The binder covers one flank of RusA, a crossover junction endodeoxyribonuclease from Peptostreptococcaceae. This surface takes in the face of a helix, the edge of a strand near the N-terminus, and a protruding hairpin. Every structure and binding outcome described here comes from computational prediction, not from measurement.

The target's sequence is MRKVKFKIATPVVAKQRPRLGKNGHIYTPTETKVFEQICKLSYKDYYFDKEYIAVKIKFLFEVPKSYSNKKREEALKGNIRPTKADIDNYIKSVLDGLNGVAWSDDRYITAIMAEKVFAEKSEVIVEIENIA

The 67-residue minibinder starts as GLEMLRRAINSRGDTVRLARAKNDDPGNPDGDRWLVVVISPDGEDVRVAAQSPSYDEALRVYRRAAQ

This is the structural model for those sequences.
Amino acid sequence: MRKVKFKIATPVVAKQRPRLGKNGHIYTPTETKVFEQICKLSYKDYYFDKEYIAVKIKFLFEVPKSYSNKKREEALKGNIRPTKADIDNYIKSVLDGLNGVAWSDDRYITAIMAEKVFAEKSEVIVEIENIA
Amino acid sequence: GLEMLRRAINSRGDTVRLARAKNDDPGNPDGDRWLVVVISPDGEDVRVAAQSPSYDEALRVYRRAAQ
Repeated sequence: MRKVKFKIATPVVAKQRPRLGKNGHIYTPTETKVFEQICKLSYKDYYFDKEYIAVKIKFLFEVPKSYSNKKREEALKGNIRPTKADIDNYIKSVLDGLNGVAWSDDRYITAIMAEKVFAEKSEVIVEIENIA
Repeated sequence: GLEMLRRAINSRGDTVRLARAKNDDPGNPDGDRWLVVVISPDGEDVRVAAQSPSYDEALRVYRRAAQ
């Protein structure tokens, strides 16, 4: 059994659908590409090659400075949650960023758990574990 | 991926890098991005100190981080 835990010390960028650019070309927004590169730079551990794995992802979002002290307390307790984007789009961006770097192919991910929460700082916490 | 442009070791022993995320998609109007990446002396902590469409803004952050 092998378990890896690491963080991506930057705010998550949701995976966006390809956009129609100038001259009719389809493109992926640069913001998304940069986030995926940061994921690759953040991983420096065991390579899960053709292993069945479970992935856990915690998306931490800094509590907005506009929140009152009471609302900030409720957010940090988990009673108020981030709702800006659908969580599946955040999951997709992390999986695309780590594919071929943390694991050989995302087809081997057989279990996934993710949550969005407020925190002191925006970052992403990732755990990877092989399944015995 | 990233084109590494500059590298320094700051007074805390961090490796500070200035890098370019080149926009090689001809249909993408966003342009290039410049990143400042700070890596702890043991290599365990990798953080992004800047991500900017402006080279000059990224270079200023790089110089501050490299001190």

Each mutant is compared with the reference, the best design so far. Replacements are always in the binder, and the residues they touch belong to the target.

Strand residue Leu18 has no assignable contacts, since the starting design lacks a reliable pose. Is leucine 18 to phenylalanine a predicted upgrade or downgrade?

A large upgrade, and the mutant becomes the reference. Phe18 makes no lasting contact with the target, so the interface does not explain the gain. The ring may help the binder's own fold.

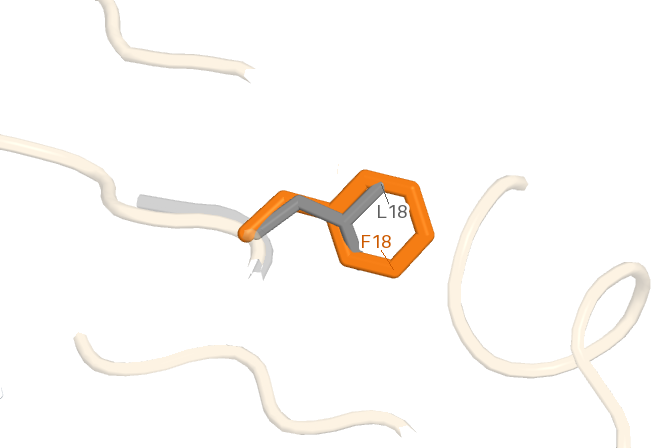
Leucine 18 to phenylalanine, with the old binder overlaid on the new pose, the old side chain gray and the new orange; target residues, blue in these close-ups, are too distant to appear. Dashes in these pictures mark polar contacts in a single prediction; only those that persist from model to model count as bonds in the text.

Loop residue Asp25 rests on Tyr27, hydrogen-bonds to the Thr28 backbone and forms a salt bridge with Lys33. Is aspartate 25 to methionine expected to enhance or reduce affinity?

It is expected to reduce it sharply. The mutant has no dependable pose, perhaps because methionine cannot stand in for a short, charged hydrogen-bond acceptor.

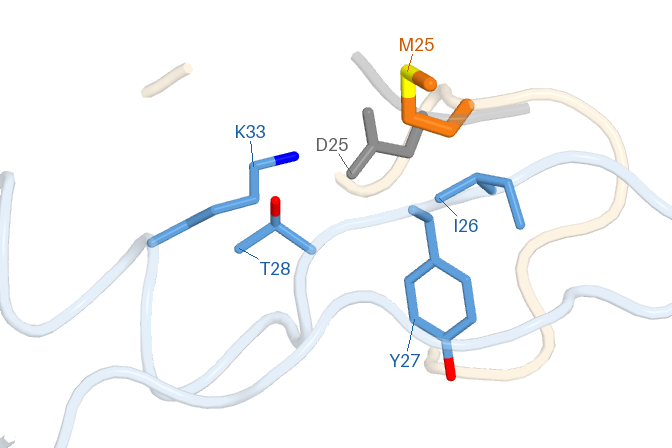
Aspartate 25 to methionine, beside target Ile26, Tyr27, Thr28 and Lys33.

Strand residue Gln51 lies against Val34 on the target helix. True or false: the glutamine 51 to valine mutant is predicted to bind less tightly than the reference?

False; it is modelled as binding more tightly and becomes the reference. Val51 only grazes Val34 and Ile38, but binder Glu44 and Val46 gain backbone hydrogen bonds to Lys7, while a few other contacts shift or lapse. The shorter side chain may let the binder settle against the target's strand.

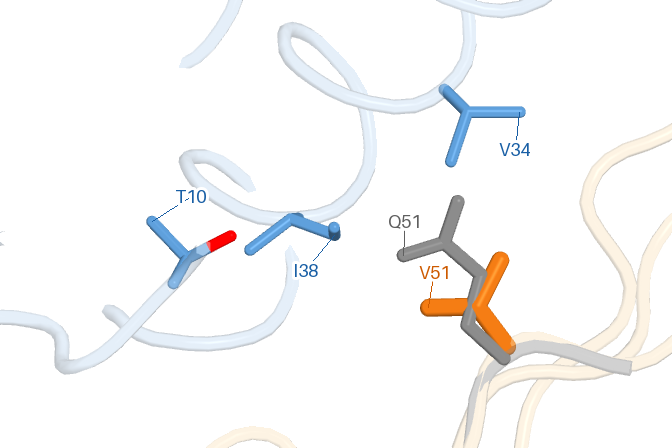
Glutamine 51 to valine, with target Thr10, Val34 and Ile38.

Arg17 packs against Leu41 and bonds to the backbone of Leu41 and Tyr43. Ala21 touches Gln37, the binder's Asp45 pairs with Lys7, and Val51 grazes Val34 and Ile38. Do arginine 17 to lysine, alanine 21 to histidine, aspartate 45 to glutamate and valine 51 to asparagine together compromise predicted binding?

No, they improve it, and all four enter the reference. Lys17 keeps only the Leu41 contacts, while His21 spreads over Lys33, Val34 and Gln37 and hydrogen-bonds to the last. Glu45 leans on Lys7 without a salt bridge, and Asn51 stays marginal. Elsewhere, binder Thr15 gains a hydrogen bond to Lys44, and binder Arg33 a salt bridge to Glu31. No single replacement can be given the credit.

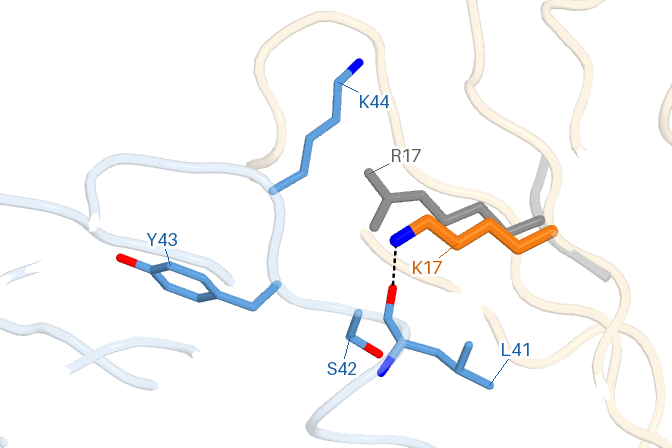
Arginine 17 to lysine, near target Leu41, Ser42, Tyr43 and Lys44.

His21 covers Lys33, Val34 and Gln37, and Asp25 rests on Tyr27. Arg33 pairs with Glu31 and touches Val34, while Ile39 lies on Ser42 and Lys44. How does a mutant with histidine 21 to tyrosine, aspartate 25 to valine, arginine 33 to phenylalanine and isoleucine 39 to tyrosine fare in the predictions?

It fares far worse. Tyr21 and Phe33 both reach Thr30, but the Gln37 hydrogen bond and Glu31 salt bridge disappear, and Val25 and Tyr39 hardly meet the target. Trading polar partners for bulk may be costly, though the blame cannot be apportioned.

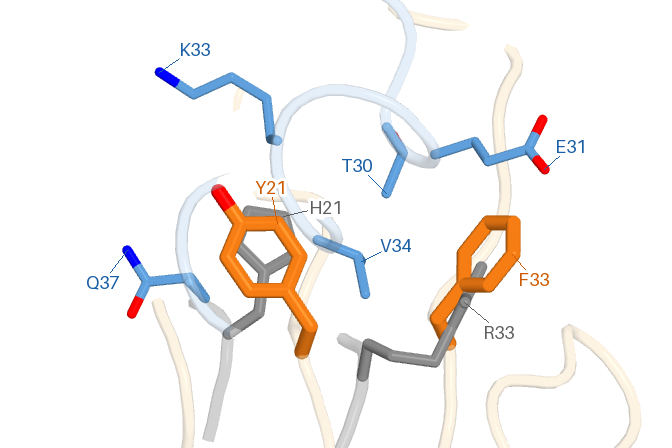
Histidine 21 to tyrosine and arginine 33 to phenylalanine, with target Thr30, Glu31, Lys33, Val34 and Gln37.

Binder Arg7 and Arg60 have no steady contacts, His21 bonds to Gln37 and covers its neighbors, and Glu45 leans on Lys7. What, is the computed effect of arginine 7 to valine, histidine 21 to alanine, glutamate 45 to aspartate and arginine 60 to alanine?

Neutral, so the reference stays. Ala21 touches only Gln37, Asp45 regains the Lys7 salt bridge, and positions 7 and 60 remain out of contact. Either the histidine's extra contacts matter little or the other changes offset their loss.

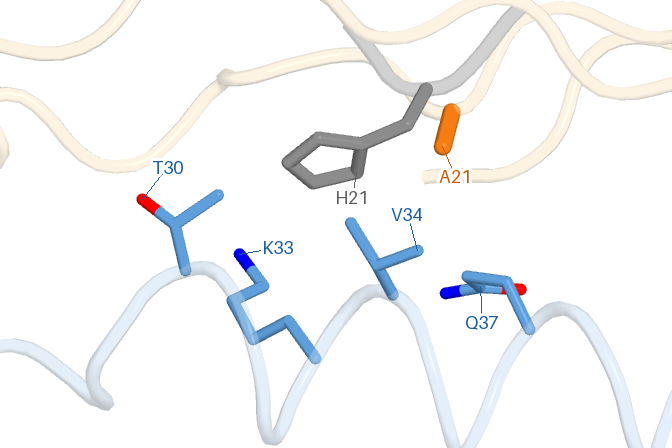
Histidine 21 to alanine, facing target Thr30, Lys33, Val34 and Gln37.

Loop residue Gly27 skims Gly21, Asn23, His25 and Tyr27 of the target hairpin. Is glycine 27 to aspartate a predicted upgrade or downgrade?

Neither; it is a sideways move and is not kept. Asp27 packs against the hairpin and hydrogen-bonds to the Asn23 side chain and the backbone of Asn23, Gly24 and His25. Such exposed bonds may merely replace bonds to water.

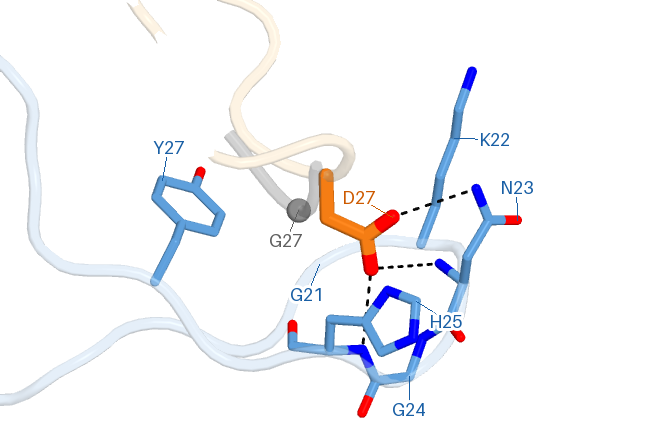
Glycine 27 to aspartate, beside target Gly21 through His25 and Tyr27.

Met4 brushes Leu41, Asp14 has no stable partner, Lys17 packs against Leu41 and bonds to its backbone, and Glu45 touches Lys7. Are methionine 4 to leucine, aspartate 14 to glutamate, lysine 17 to arginine and glutamate 45 to aspartate expected to enhance or reduce affinity?

They are expected to do neither. Arg17 adds a bond to the Tyr43 backbone but loses its packing, Asp45 forms the Lys7 salt bridge, and Leu4 and Glu14 stay peripheral. Each replacement preserves its chemical class, which probably explains the tie.

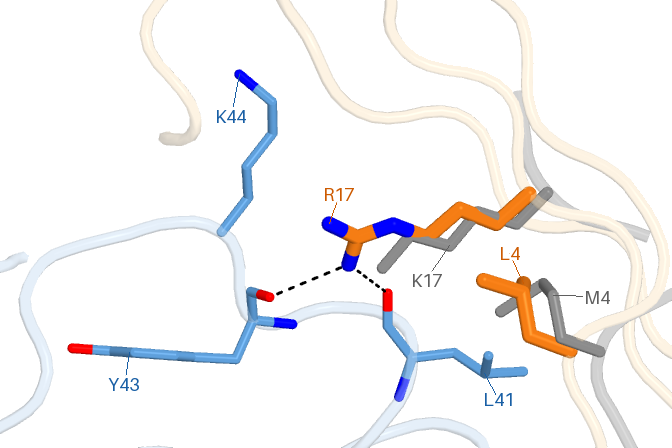
Lysine 17 to arginine and methionine 4 to leucine, with target Leu41, Tyr43 and Lys44.

Loop residue Glu44 makes a backbone-to-backbone hydrogen bond with Lys7. True or false: glutamate 44 to alanine loosens predicted binding?

False; binding comes out roughly equal. Ala44 makes the same bond, which suggests that the main chain does the work here.

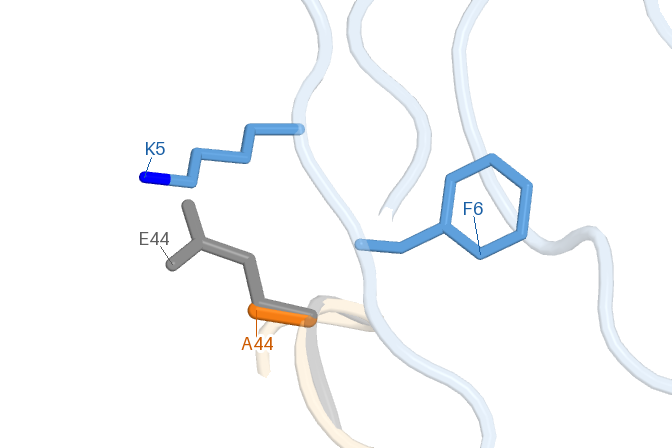
Glutamate 44 to alanine, near target Lys5 and Phe6.

Strand residue Leu35 sits on Val34, Ile38 and Leu41, the hydrophobic face of the target helix. Does leucine 35 to phenylalanine compromise modelled binding?

Yes, severely. Phe35 touches the same residues, but binder Arg33 loses its salt bridge to Glu31, while binder Val48 gains a backbone bond to Ala9. The rigid ring may be too bulky for this spot, shifting the binder on the helix.

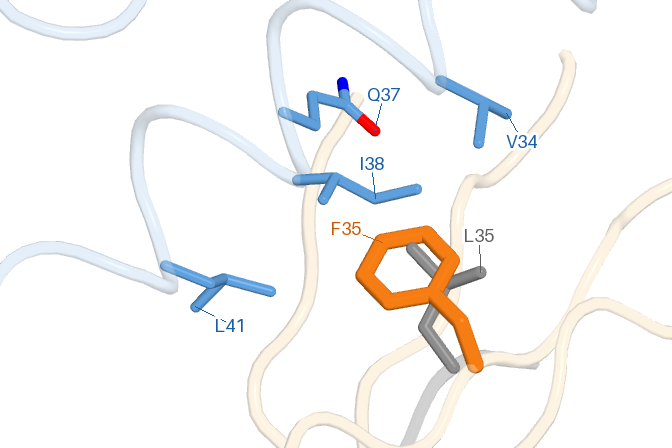
Leucine 35 to phenylalanine, against target Val34, Gln37, Ile38 and Leu41.

In the current reference, Asp25 simply rests on Tyr27. How does aspartate 25 to phenylalanine fare in the predictions?

It fares far worse, with no trustworthy pose. An aromatic neighbor evidently does not guarantee a home for another ring. As with methionine, the loss of the small carboxylate may unsettle the binder's loop.

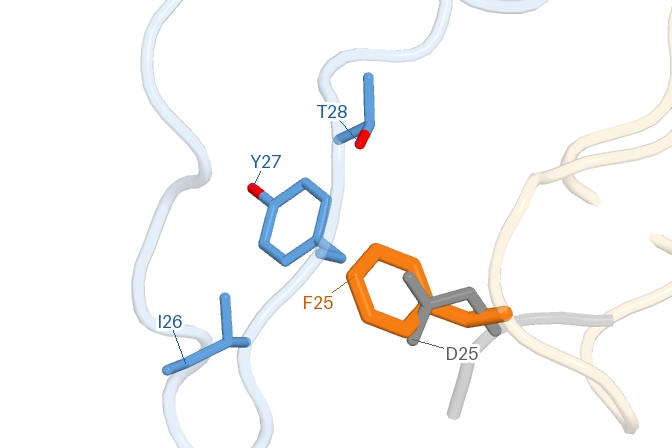
Aspartate 25 to phenylalanine, overlaid on the reference's pose, with target Ile26, Tyr27 and Thr28.

Strand residue Thr15 packs against Lys44 and hydrogen-bonds to it. What, is the computed effect of threonine 15 to tryptophan?

Neutral. Trp15 still lies against Lys44 but gives up the hydrogen bond. That bond may be dispensable, or the broad ring may make up for it.

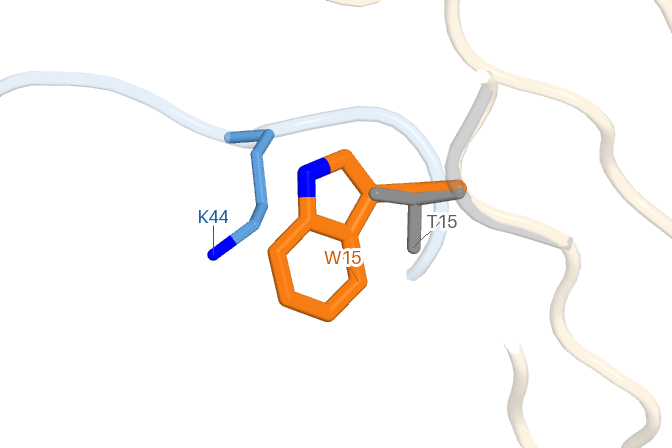
Threonine 15 to tryptophan, next to target Lys44.

Lys17 lies on Leu41 and bonds to its backbone at the end of the target helix. Is lysine 17 to arginine, on its own, a predicted upgrade or downgrade?

Neither; it is a sideways move. Arg17 bonds to the backbone of Leu41 and Tyr43 but no longer packs against Leu41. Either positive side chain seems to suit the carbonyls exposed where a helix ends.

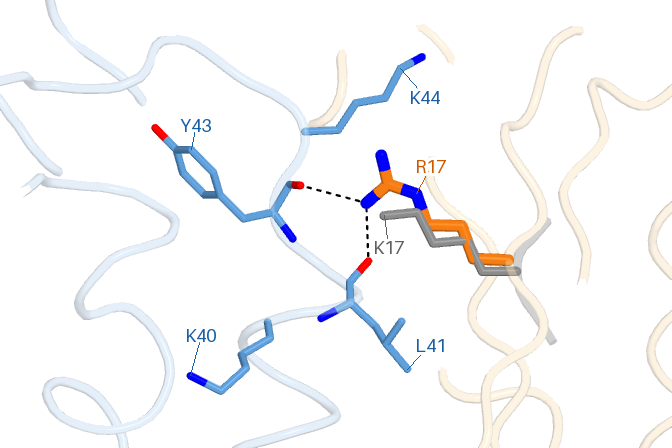
Lysine 17 to arginine, with target Lys40, Leu41, Tyr43 and Lys44.

Glu44 holds Lys7 through its main chain. Is glutamate 44 to aspartate expected to enhance or reduce affinity?

It is expected to do neither. Asp44 keeps the backbone bond and comes near the like charge of the target's Asp45 at no evident cost. Again the side chain appears to matter little.

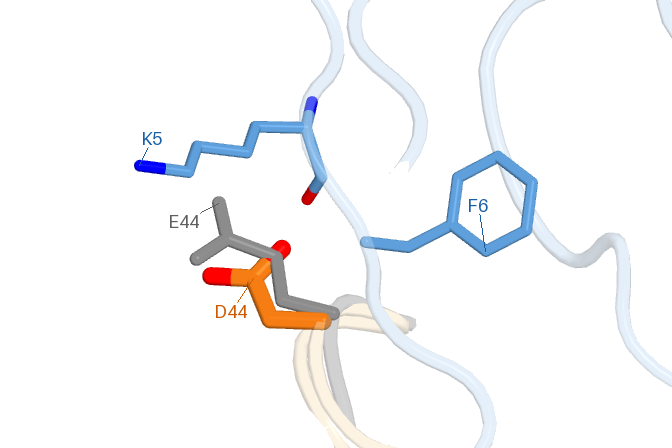
Glutamate 44 to aspartate, near target Lys5 and Phe6.

Strand residue Arg47 makes only glancing contact with Ala9. True or false: arginine 47 to lysine weakens predicted binding?

False; the two designs are about level. Lys47 grazes Ala9 in the same way, as befits a conservative change at the margin of the interface.

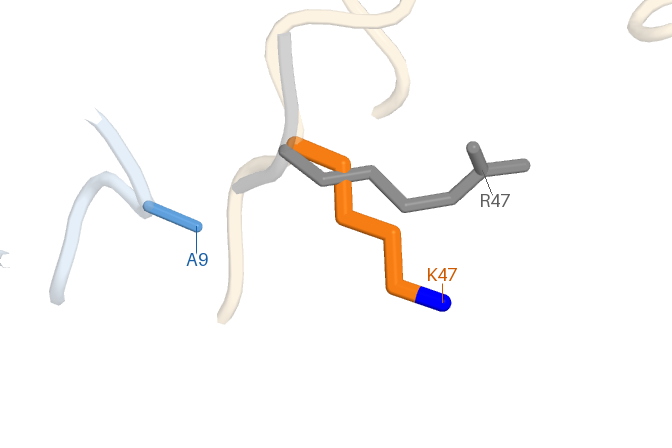
Arginine 47 to lysine, beside target Ala9.

Strand residue Val46 makes backbone hydrogen bonds with Lys7 and Ala9, and its side chain nestles against Ile8 and Ser42. Does valine 46 to tyrosine compromise modelled binding?

Yes, by a wide margin. Tyr46 keeps those contacts and adds Phe6 and Tyr43, but binder Leu35 comes off Leu41, and binder Glu45 nears the like-charged Glu123 of the target. The ring probably overfills the space between the target's strand and helix.

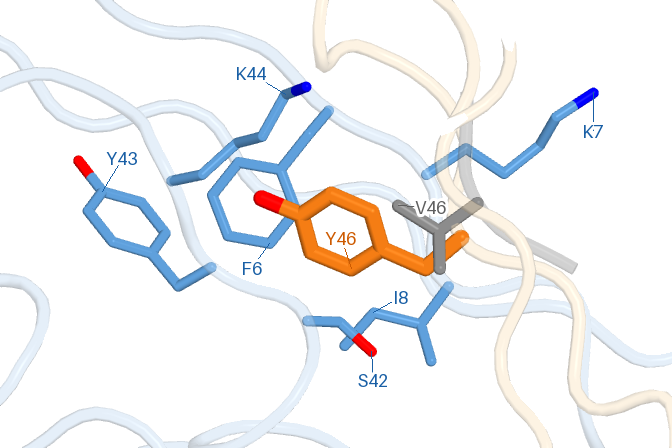
Valine 46 to tyrosine, among target Phe6, Lys7, Ile8, Ser42, Tyr43 and Lys44.

Pro26 touches His25, and Asn28 rests on Tyr27 and bonds to Thr30. Glu44 and Val46 pair with the target's strand, and Val46 also touches Ile8 and Ser42. How does a mutant with proline 26 to isoleucine, asparagine 28 to alanine, glutamate 44 to leucine and valine 46 to glutamine fare in the predictions?

It fares far worse. Ile26 and Leu44 preserve the old contacts, while Ala28 drops the Thr30 bond. Gln46 gains a hydrogen bond to Ser42 but loses the backbone bonds to Lys7 and Ala9. Broken strand pairing is a plausible cause, although the four replacements cannot be separated.

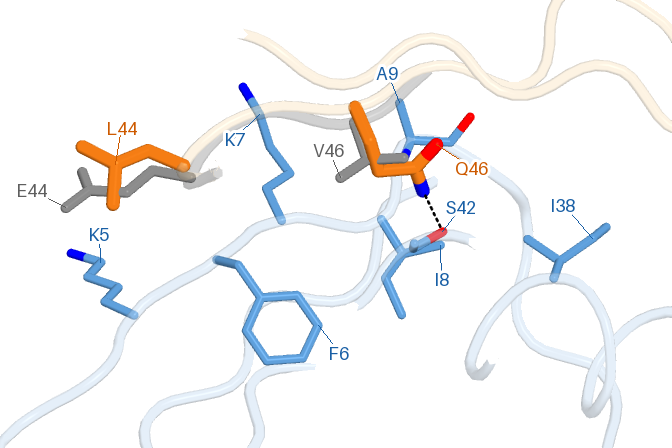
Valine 46 to glutamine and glutamate 44 to leucine, with target Lys5 through Ala9, Ile38 and Ser42.

Asp25 lies against Tyr27 on the target hairpin. What, is the computed effect of aspartate 25 to arginine?

Negative, and strongly so. No reliable pose emerges. Methionine, phenylalanine and arginine differ in chemistry, but all are larger and lack the negative charge, so aspartate may be needed to shape the loop or complement the target's nearby Lys33.

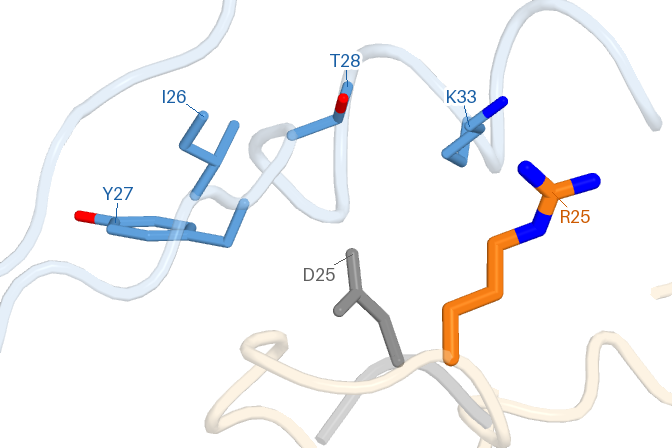
Aspartate 25 to arginine, with target Ile26, Tyr27, Thr28 and Lys33.

Val46 touches Ile8 and Ser42 while its backbone pairs with Lys7 and Ala9. Is valine 46 to leucine a predicted upgrade or downgrade?

A downgrade, though milder than tyrosine. Leu46 keeps the backbone bonds and Ser42 but loses Ile8, and binder Lys17 and Ile39 stop packing against Leu41 and Lys44, respectively. Valine's compact, beta-branched shape favors a strand and seems to fit better than any longer side chain tried.

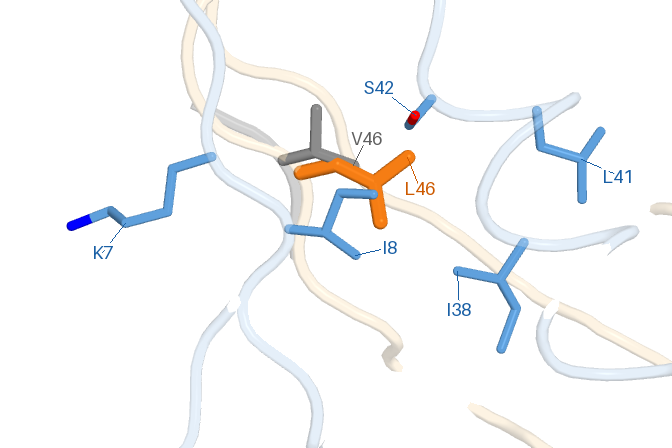
Valine 46 to leucine, among target Lys7, Ile8, Ile38, Leu41 and Ser42.

The best design overall is therefore the standing reference, which differs from the start at Lys17, Phe18, His21, Glu45 and Asn51. It has a confidently modelled interface and is predicted to bind far better than the starting design.

Its sequence is GLEMLRRAINSRGDTVKFARHKNDDPGNPDGDRWLVVVISPDGEEVRVAANSPSYDEALRVYRRAAQ

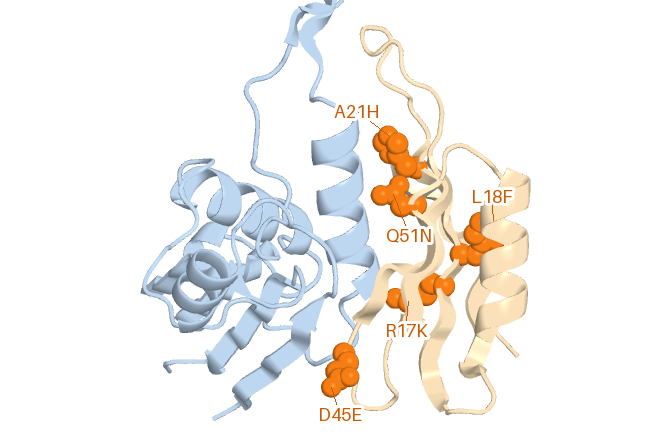
The final complex, with the target pale blue, the binder pale orange, and side chains that differ from the start as orange spheres.

What does this target want from a binder?

The predictions favor modest aliphatic side chains over the helix face of Val34, Ile38 and Leu41, supplied by binder Leu2, Ala19, Leu35, Val37 and Val48. They favor backbone pairing with the target's Lys7 and Ala9 through binder positions 44 and 46, with valine at 46 and considerable freedom at 44. In the binder loop that meets Tyr27, they favor aspartate at 25.

Around this core, lysine or arginine at binder position 17 suits the helix end, and binder Arg33 pairs with Glu31, though its contribution is never isolated. Phenylalanine at 18 is worth keeping despite its lack of target contact, and a residue shorter than glutamine appears to suit 51. Binder positions 15, 27 and 47 tolerate the replacements tried without gaining from them.

The predictions argue against a ring at 35, longer side chains at 46, and giving up the aspartate at 25. On this surface, extra contacts alone are a poor guide to a better design.